# Fitting a nanobody to an ATPase

The starting design is a 122-residue nanobody: QVQLVESGGGVVQAGGSLRLSCAASGSGFYIIDMAWYRQAPGNVRRLVAAIRMDTGKTNYEDSVRGRFTISRDNAENTVSLQMNSLKPEDTAIYYCNVKALVLGTMQRYSSWGQGTQVTVSS

Its target is an ATPase, possibly a single domain: MKQRSQSERVRPARWSPFAVEPIHNRYRQPDKAPAASCCPVCGAVYLKGRWLWRSPPPGATSLICSACQRAADQMPAARIHLSGDFEAAHREEILTLARHREADLRADHPMERIMAVESTSSGTDILTTGFHLARDIGHAIHHAFHGHLTFDYGNAETELHVKWSR

Folding the sequences together gives this model.
Amino acid sequence: MKQRSQSERVRPARWSPFAVEPIHNRYRQPDKAPAASCCPVCGAVYLKGRWLWRSPPPGATSLICSACQRAADQMPAARIHLSGDFEAAHREEILTLARHREADLRADHPMERIMAVESTSSGTDILTTGFHLARDIGHAIHHAFHGHLTFDYGNAETELHVKWSR
Amino acid sequence: QVQLVESGGGVVQAGGSLRLSCAASGSGFYIIDMAWYRQAPGNVRRLVAAIRMDTGKTNYEDSVRGRFTISRDNAENTVSLQMNSLKPEDTAIYYCNVKALVLGTMQRYSSWGQGTQVTVSS
Repeated sequence: MKQRSQSERVRPARWSPFAVEPIHNRYRQPDKAPAASCCPVCGAVYLKGRWLWRSPPPGATSLICSACQRAADQMPAARIHLSGDFEAAHREEILTLARHREADLRADHPMERIMAVESTSSGTDILTTGFHLARDIGHAIHHAFHGHLTFDYGNAETELHVKWSR
Repeated sequence: QVQLVESGGGVVQAGGSLRLSCAASGSGFYIIDMAWYRQAPGNVRRLVAAIRMDTGKTNYEDSVRGRFTISRDNAENTVSLQMNSLKPEDTAIYYCNVKALVLGTMQRYSSWGQGTQVTVSS
């Protein structure tokens, strides 16, 4: 008899109990909601086709934003793969840079956020809710620490992969 | 933290029914999903039924589809599992689970109830 499966207990598996298709339209902004909406998780306000950091106007409806929905579904828009001996030795410095880039970009682009930071066998993954942030972080790390940087753009339904090593 | 209070377990004869209930409490969280899992002796904990709290979308494990119904009460952050046509193989400890995001951030949070025994005798 197999003991309570070690792989099932230690495999983080899907956090969500729902299958979610990685289709671009699932996280598309609402086209037909010109009236204001407010994300009940993060407080971002949807007005005239854009998410903004502002106070919700009177009558704003509740609508979970695409960034928070991606977090709930564990469906990042982009993944940054960091690896190498330099990465291992300087991980916190690199992550501090990444967090600074997020802070700058999300001020005007609320849907561009770091969703998670995960340890991997070869280094670190940074998961983002927008691909512009992942590109920005990749370029910033490369500018500051050099190394080898590549971008793997999948089709429109798959996540962007940014790979950096040193 | 999110606290989960489960109720409704017990002993019932095959063919019978039970209704499980789970209430979530705590502040600072936006609840995404609530679910029931079960664990029979010598087996791993497996999903039975889940519900997306904002939409009401459900997901059922195949062996319970048509016999079990999960429902929600968003005002009370409560889910119920109506279990009909119970079989001996439904005997297990049933656990309530919540998946949530911490308000103000996108940090994921998950919590489990203590479990309630369901025993189906032949």

Binder D33, L47, A50, R52, K57 and N59 gather around the target loop at P17 and F18. From CDR1, Y30 rests on target P40 and V41. CDR3 reaches target W15, V41, Q74 and the helix carrying C68, A71 and A72. Numbering is sequential along each chain, without an antibody scheme.

All structures and binding effects here are computed, not measured.

## CDR3 and the flanking loops

Binder Q107, in CDR3, has no stable contact with the target. Would Q107E be preferred over the starting design?

No, neither is predicted to bind better. The glutamate also finds no partner, which probably explains the tie, although binder R45 now meets target V10. The start remains the working design.

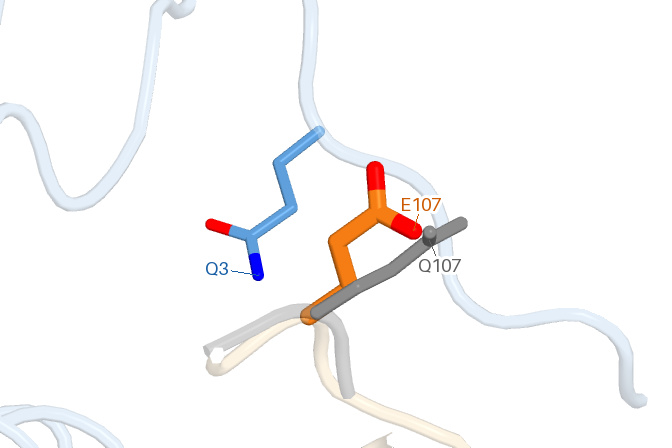
Q107E near target Q3, with the old side chain gray, the new one orange and target residues blue. Here and below, any dashes link polar atoms that lie close in one sampled model; the description keeps to bonds found in a majority of the models.

Binder Y30 lies against target P40 and V41, and binder A50 against target P17 and F18. Is Y30M/A50W bad news for binding?

The prediction is neither good nor bad, and the pair is not kept. M30 retains the tyrosine's partners, but W50 makes no lasting contact. The binder shifts, losing some packing on target P17 and F18 while reaching target I64, so gains may offset losses.

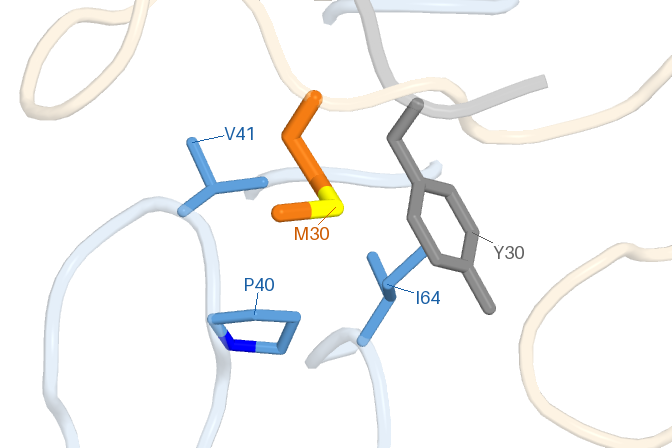
Y30M with target P40, V41 and I64.

Binder Y109, in CDR3, only grazes target W15. Does Y109P improve, impair or maintain binding?

It is expected to maintain it, so the working design stands. Proline has no steady target contact, suggesting that the tyrosine ring contributes little. Binder M106 trades target A67, R113 and T129 for M115.

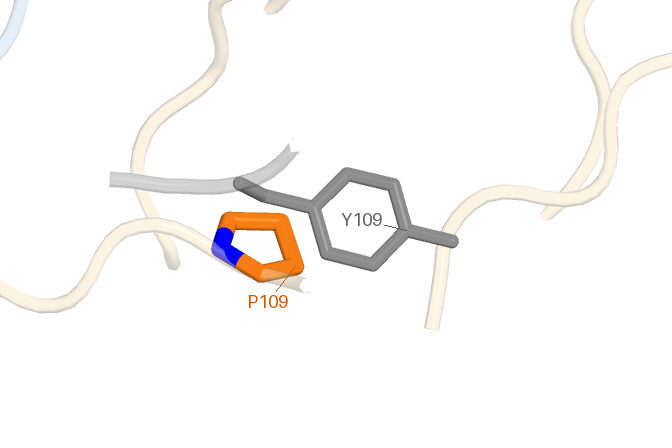
The binder mutation Y109P.

Binder L101, in CDR3, nestles among target V41, C68, A71 and A72. Does L101F hurt binding?

No, it is predicted to be essentially neutral, and leucine stays. The ring exchanges target C68 for W15, while binder R108 loses target Q74. This hydrophobic patch seems to accept a larger group without rewarding it.

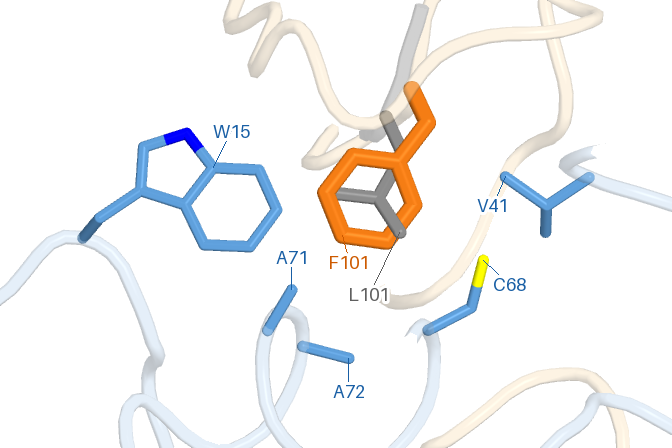
L101F with target W15, V41, C68, A71 and A72.

Binder Q107 still has no steady partner, and binder Y109 brushes target W15. Is Q107E/Y109I an upgrade?

Yes, it is a predicted upgrade and becomes the working design. The binder repositions, and the I109 backbone hydrogen-bonds to target W15, though binder R108 loses its hydrogen bond to target Q74. E107 remains unengaged. Since Q107E alone is neutral, the benefit probably comes from Y109I or from the combination.

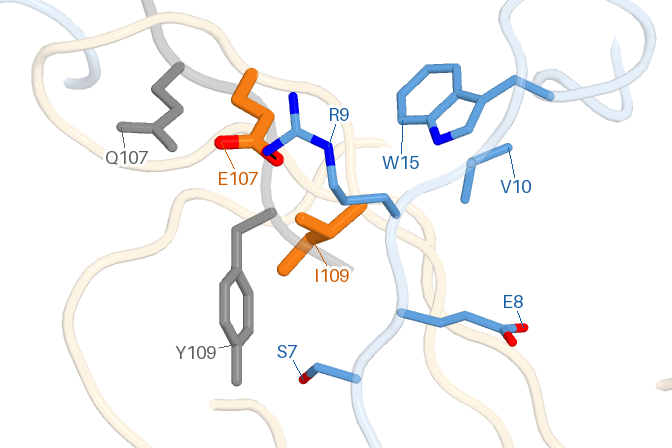
Q107E/Y109I with target S7, E8, R9, V10 and W15.

## CDR2 beside target F18 and D73

Binder R52 leans on target F18 and forms a salt bridge with target D73. Weaker or stronger: the binder with R52I?

Far weaker, by prediction, so arginine stays. No reliable placement of the binder emerges, leaving the new contacts unknown. A short, uncharged isoleucine cannot form the salt bridge, which is a plausible cause.

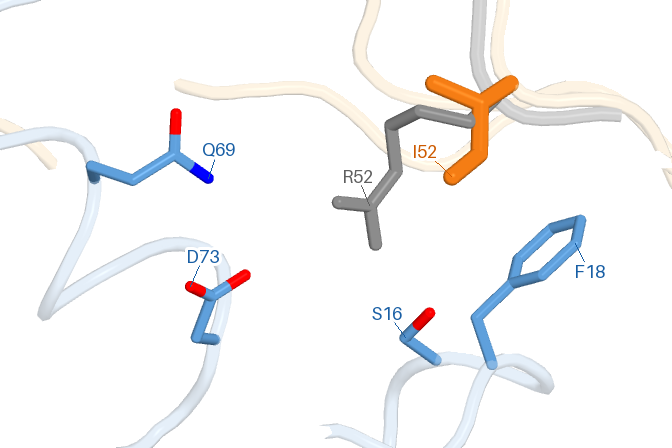
R52I with target S16, F18, Q69 and D73.

## Along CDR3

Binder S110 makes only glancing contact with target W15. Would S110P be preferred over the working design?

No, the working design is predicted to bind better and is retained. Proline settles against target W15, but the binder moves: its I109 loses the hydrogen bond to that tryptophan, and its L103 leaves target V41. Proline's restricted backbone may distort the loop.

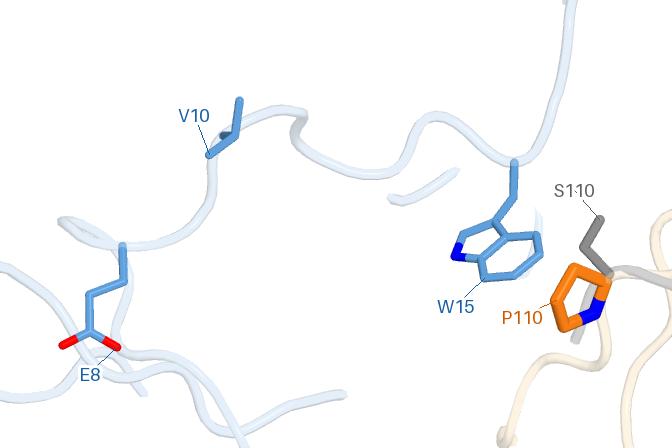
S110P with target E8, V10 and W15.

Binder R108 lies along target W15 and Q74. Is R108Y bad news for binding?

No, the prediction is good news, and the mutation is carried forward. In a shifted pose, tyrosine touches target V10, A72 and Q74. Its ring may fit against the helix better than the flexible, charged arginine, outweighing the lost hydrogen bond between binder I109 and target W15.

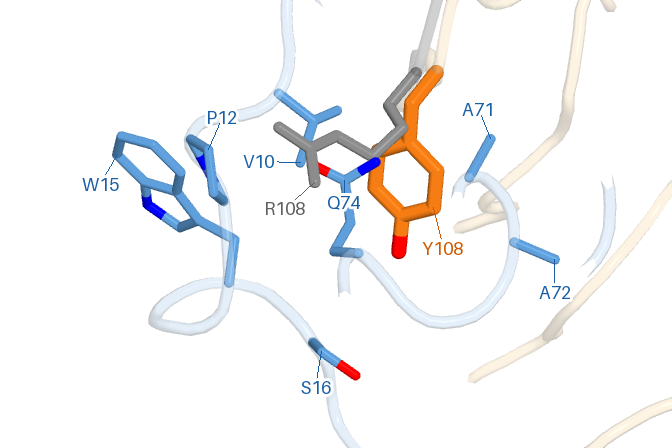
R108Y with target V10, W15, A72, Q74 and their neighbors.

Binder Y108 now rests on target V10, A72 and Q74. Does Y108W improve, impair or maintain binding?

It is expected to impair it, so tyrosine stays. Tryptophan keeps target Q74 but swaps V10 and A72 for W15. Being aromatic is apparently not enough, and the double ring may be too bulky for the tyrosine's seat.

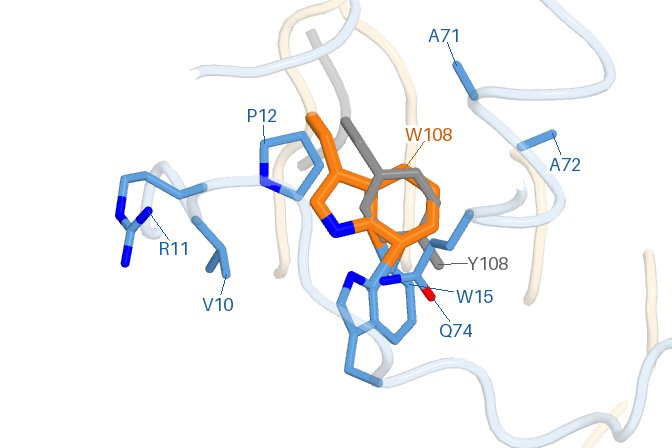
Y108W with target V10, W15, A72, Q74 and their neighbors.

Binder V102 just skims target V41. Does trimming it with V102A hurt binding?

Yes, modelled binding suffers, and the mutation is dropped. Alanine skims the same residue, but the pose changes and binder Y108 loses target V10. The local contacts do not explain the result; valine may help shape the loop.

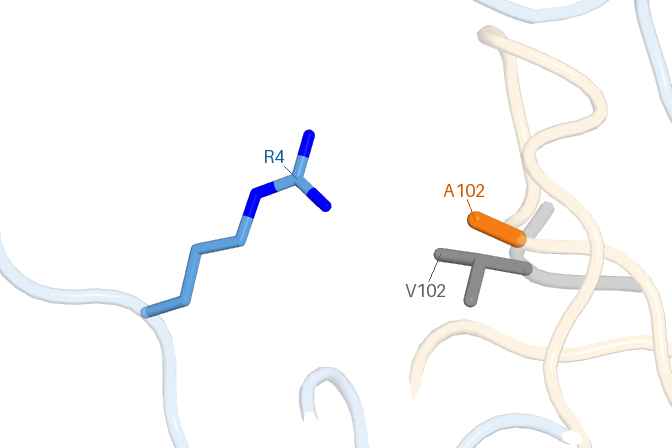
V102A with target R4.

## Around the target helix and neighboring loops

Binder Y30 now covers target P40, V41 and I64. Binder N59, in CDR2, hydrogen-bonds to the backbone of target P17 and touches target F18. Is Y30L/N59D an upgrade?

No, it is a large predicted downgrade and is discarded. L30 reaches only target V41, while D59 touches target P17 but loses both the hydrogen bond and target F18. Leucine offers less surface, and aspartate lacks asparagine's hydrogen-bond donor. Either mutation, or both, could be responsible.

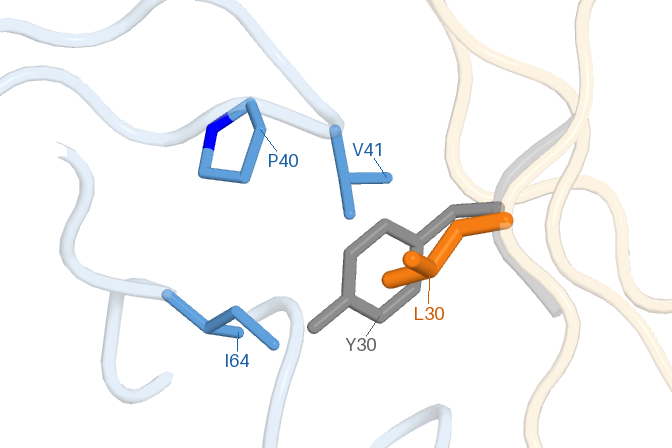
Y30L with target P40, V41 and I64.

Binder I32, in CDR1, sits against target A72. Weaker or stronger: the binder with I32V?

Stronger, by prediction, and valine joins the working design. It keeps the contact with target A72 and, being smaller, may fit more comfortably, though the contacts show no clear cause. Binder Y108 loses target V10 here too, so that contact appears dispensable.

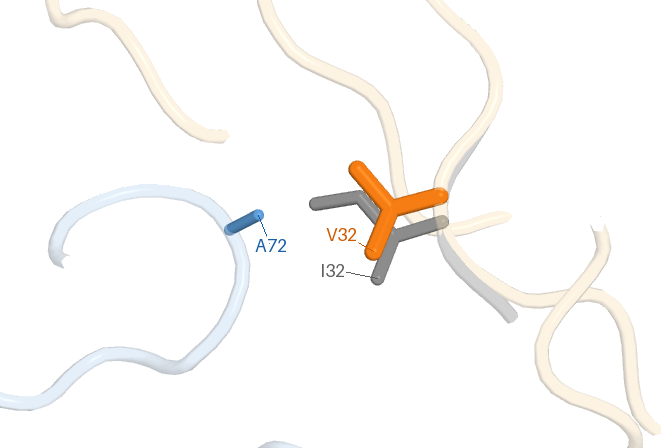
I32V with target A72.

In CDR3, binder L101 contacts target V41, C68, A71 and A72, while binder T105 grazes target V41. Would L101I/T105I be preferred over the working design?

No, the working design is predicted to bind far better and stays. The variant has no dependable pose from which to read contacts. Branching near the backbone at 101 might spoil the fit, or losing the hydroxyl at 105 might unsettle the loop, but the two effects cannot be separated.

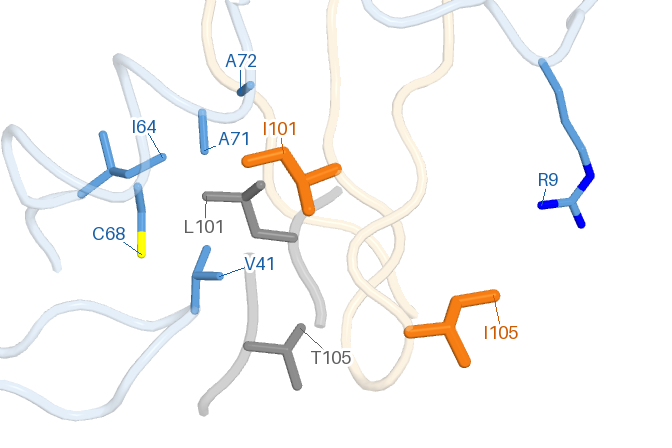
L101I/T105I with target R9, V41, I64, C68, A71 and A72.

Binder V32 touches target A72, and binder K57, in CDR2, lies across target F18. Is V32F/K57D bad news for binding?

Yes, the prediction is unfavorable, and neither mutation is kept. F32 adds target V41 and I64, but D57 hardly reaches target F18. As the pose shifts, binder D33, N59 and K99 also lose packing on target P17 or F18. The bulky ring may displace the binder, the short aspartate may be a poor substitute for lysine, or both.

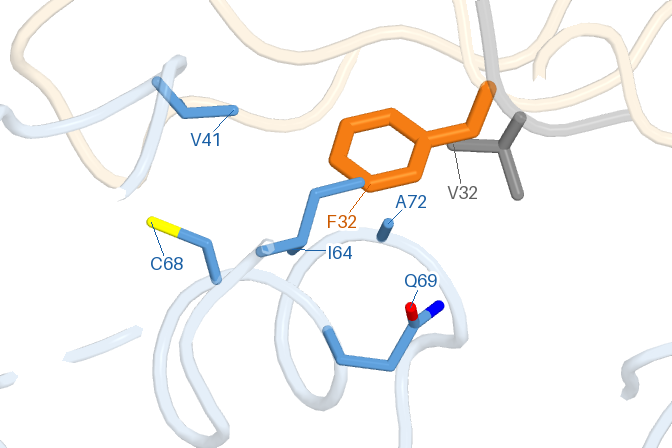
V32F with target V41, I64, C68, Q69 and A72.

Binder Y108 is seated against target A72 and Q74. Does the reversal Y108R improve, impair or maintain binding?

It is expected to impair it, so tyrosine remains. Arginine touches target W15 and Q74 and gains a salt bridge to target E118, while binder I109 regains its hydrogen bond. However, arginine misses target A72, and binder K99 leaves target P17. The added polar contacts apparently do not repay the lost packing.

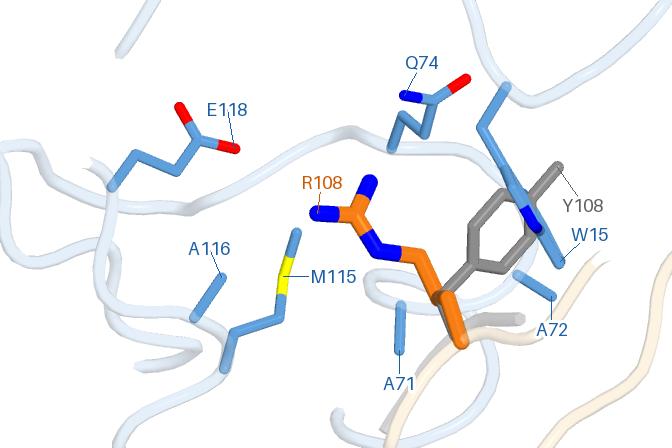
Y108R with target W15, A72, Q74, E118 and their neighbors.

## The whole interface

The best design overall carries I32V/Q107E/R108Y/Y109I and is predicted to bind far better than the start: QVQLVESGGGVVQAGGSLRLSCAASGSGFYIVDMAWYRQAPGNVRRLVAAIRMDTGKTNYEDSVRGRFTISRDNAENTVSLQMNSLKPEDTAIYYCNVKALVLGTMEYISSWGQGTQVTVSS

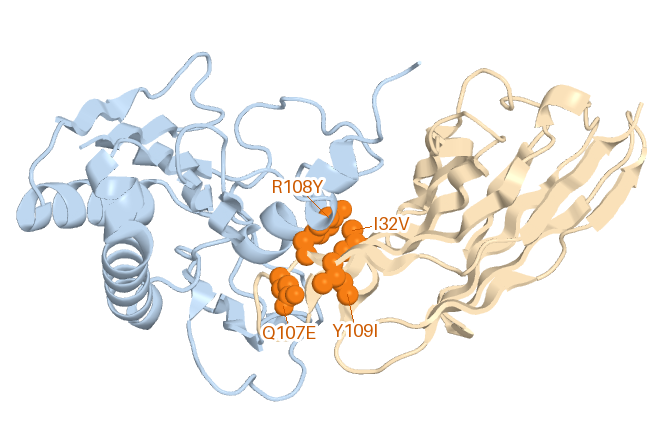
The final complex, with the target pale blue, the binder pale orange and side chains that differ from the start as orange spheres.

The predictions favor a binder that holds the target's P17–F18 loop and its helix together. Around that loop, they favor keeping binder R52 for its salt bridge to target D73, with D33, L47 and A50 packing nearby. An amide at binder 59, a long side chain at 57 and tyrosine or methionine at 30 also look suitable, though that evidence comes from paired mutations.

Against the helix, they favor a compact valine at binder 32, leucine or phenylalanine at 101, and tyrosine at 108, the only residue tried there that packs against target A72. Isoleucine at binder 109 is favored, at least alongside E107.

They disfavor isoleucine at binder 52, alanine at 102, arginine or tryptophan at 108 and proline at 110, as well as the pairs Y30L/N59D, L101I/T105I and V32F/K57D.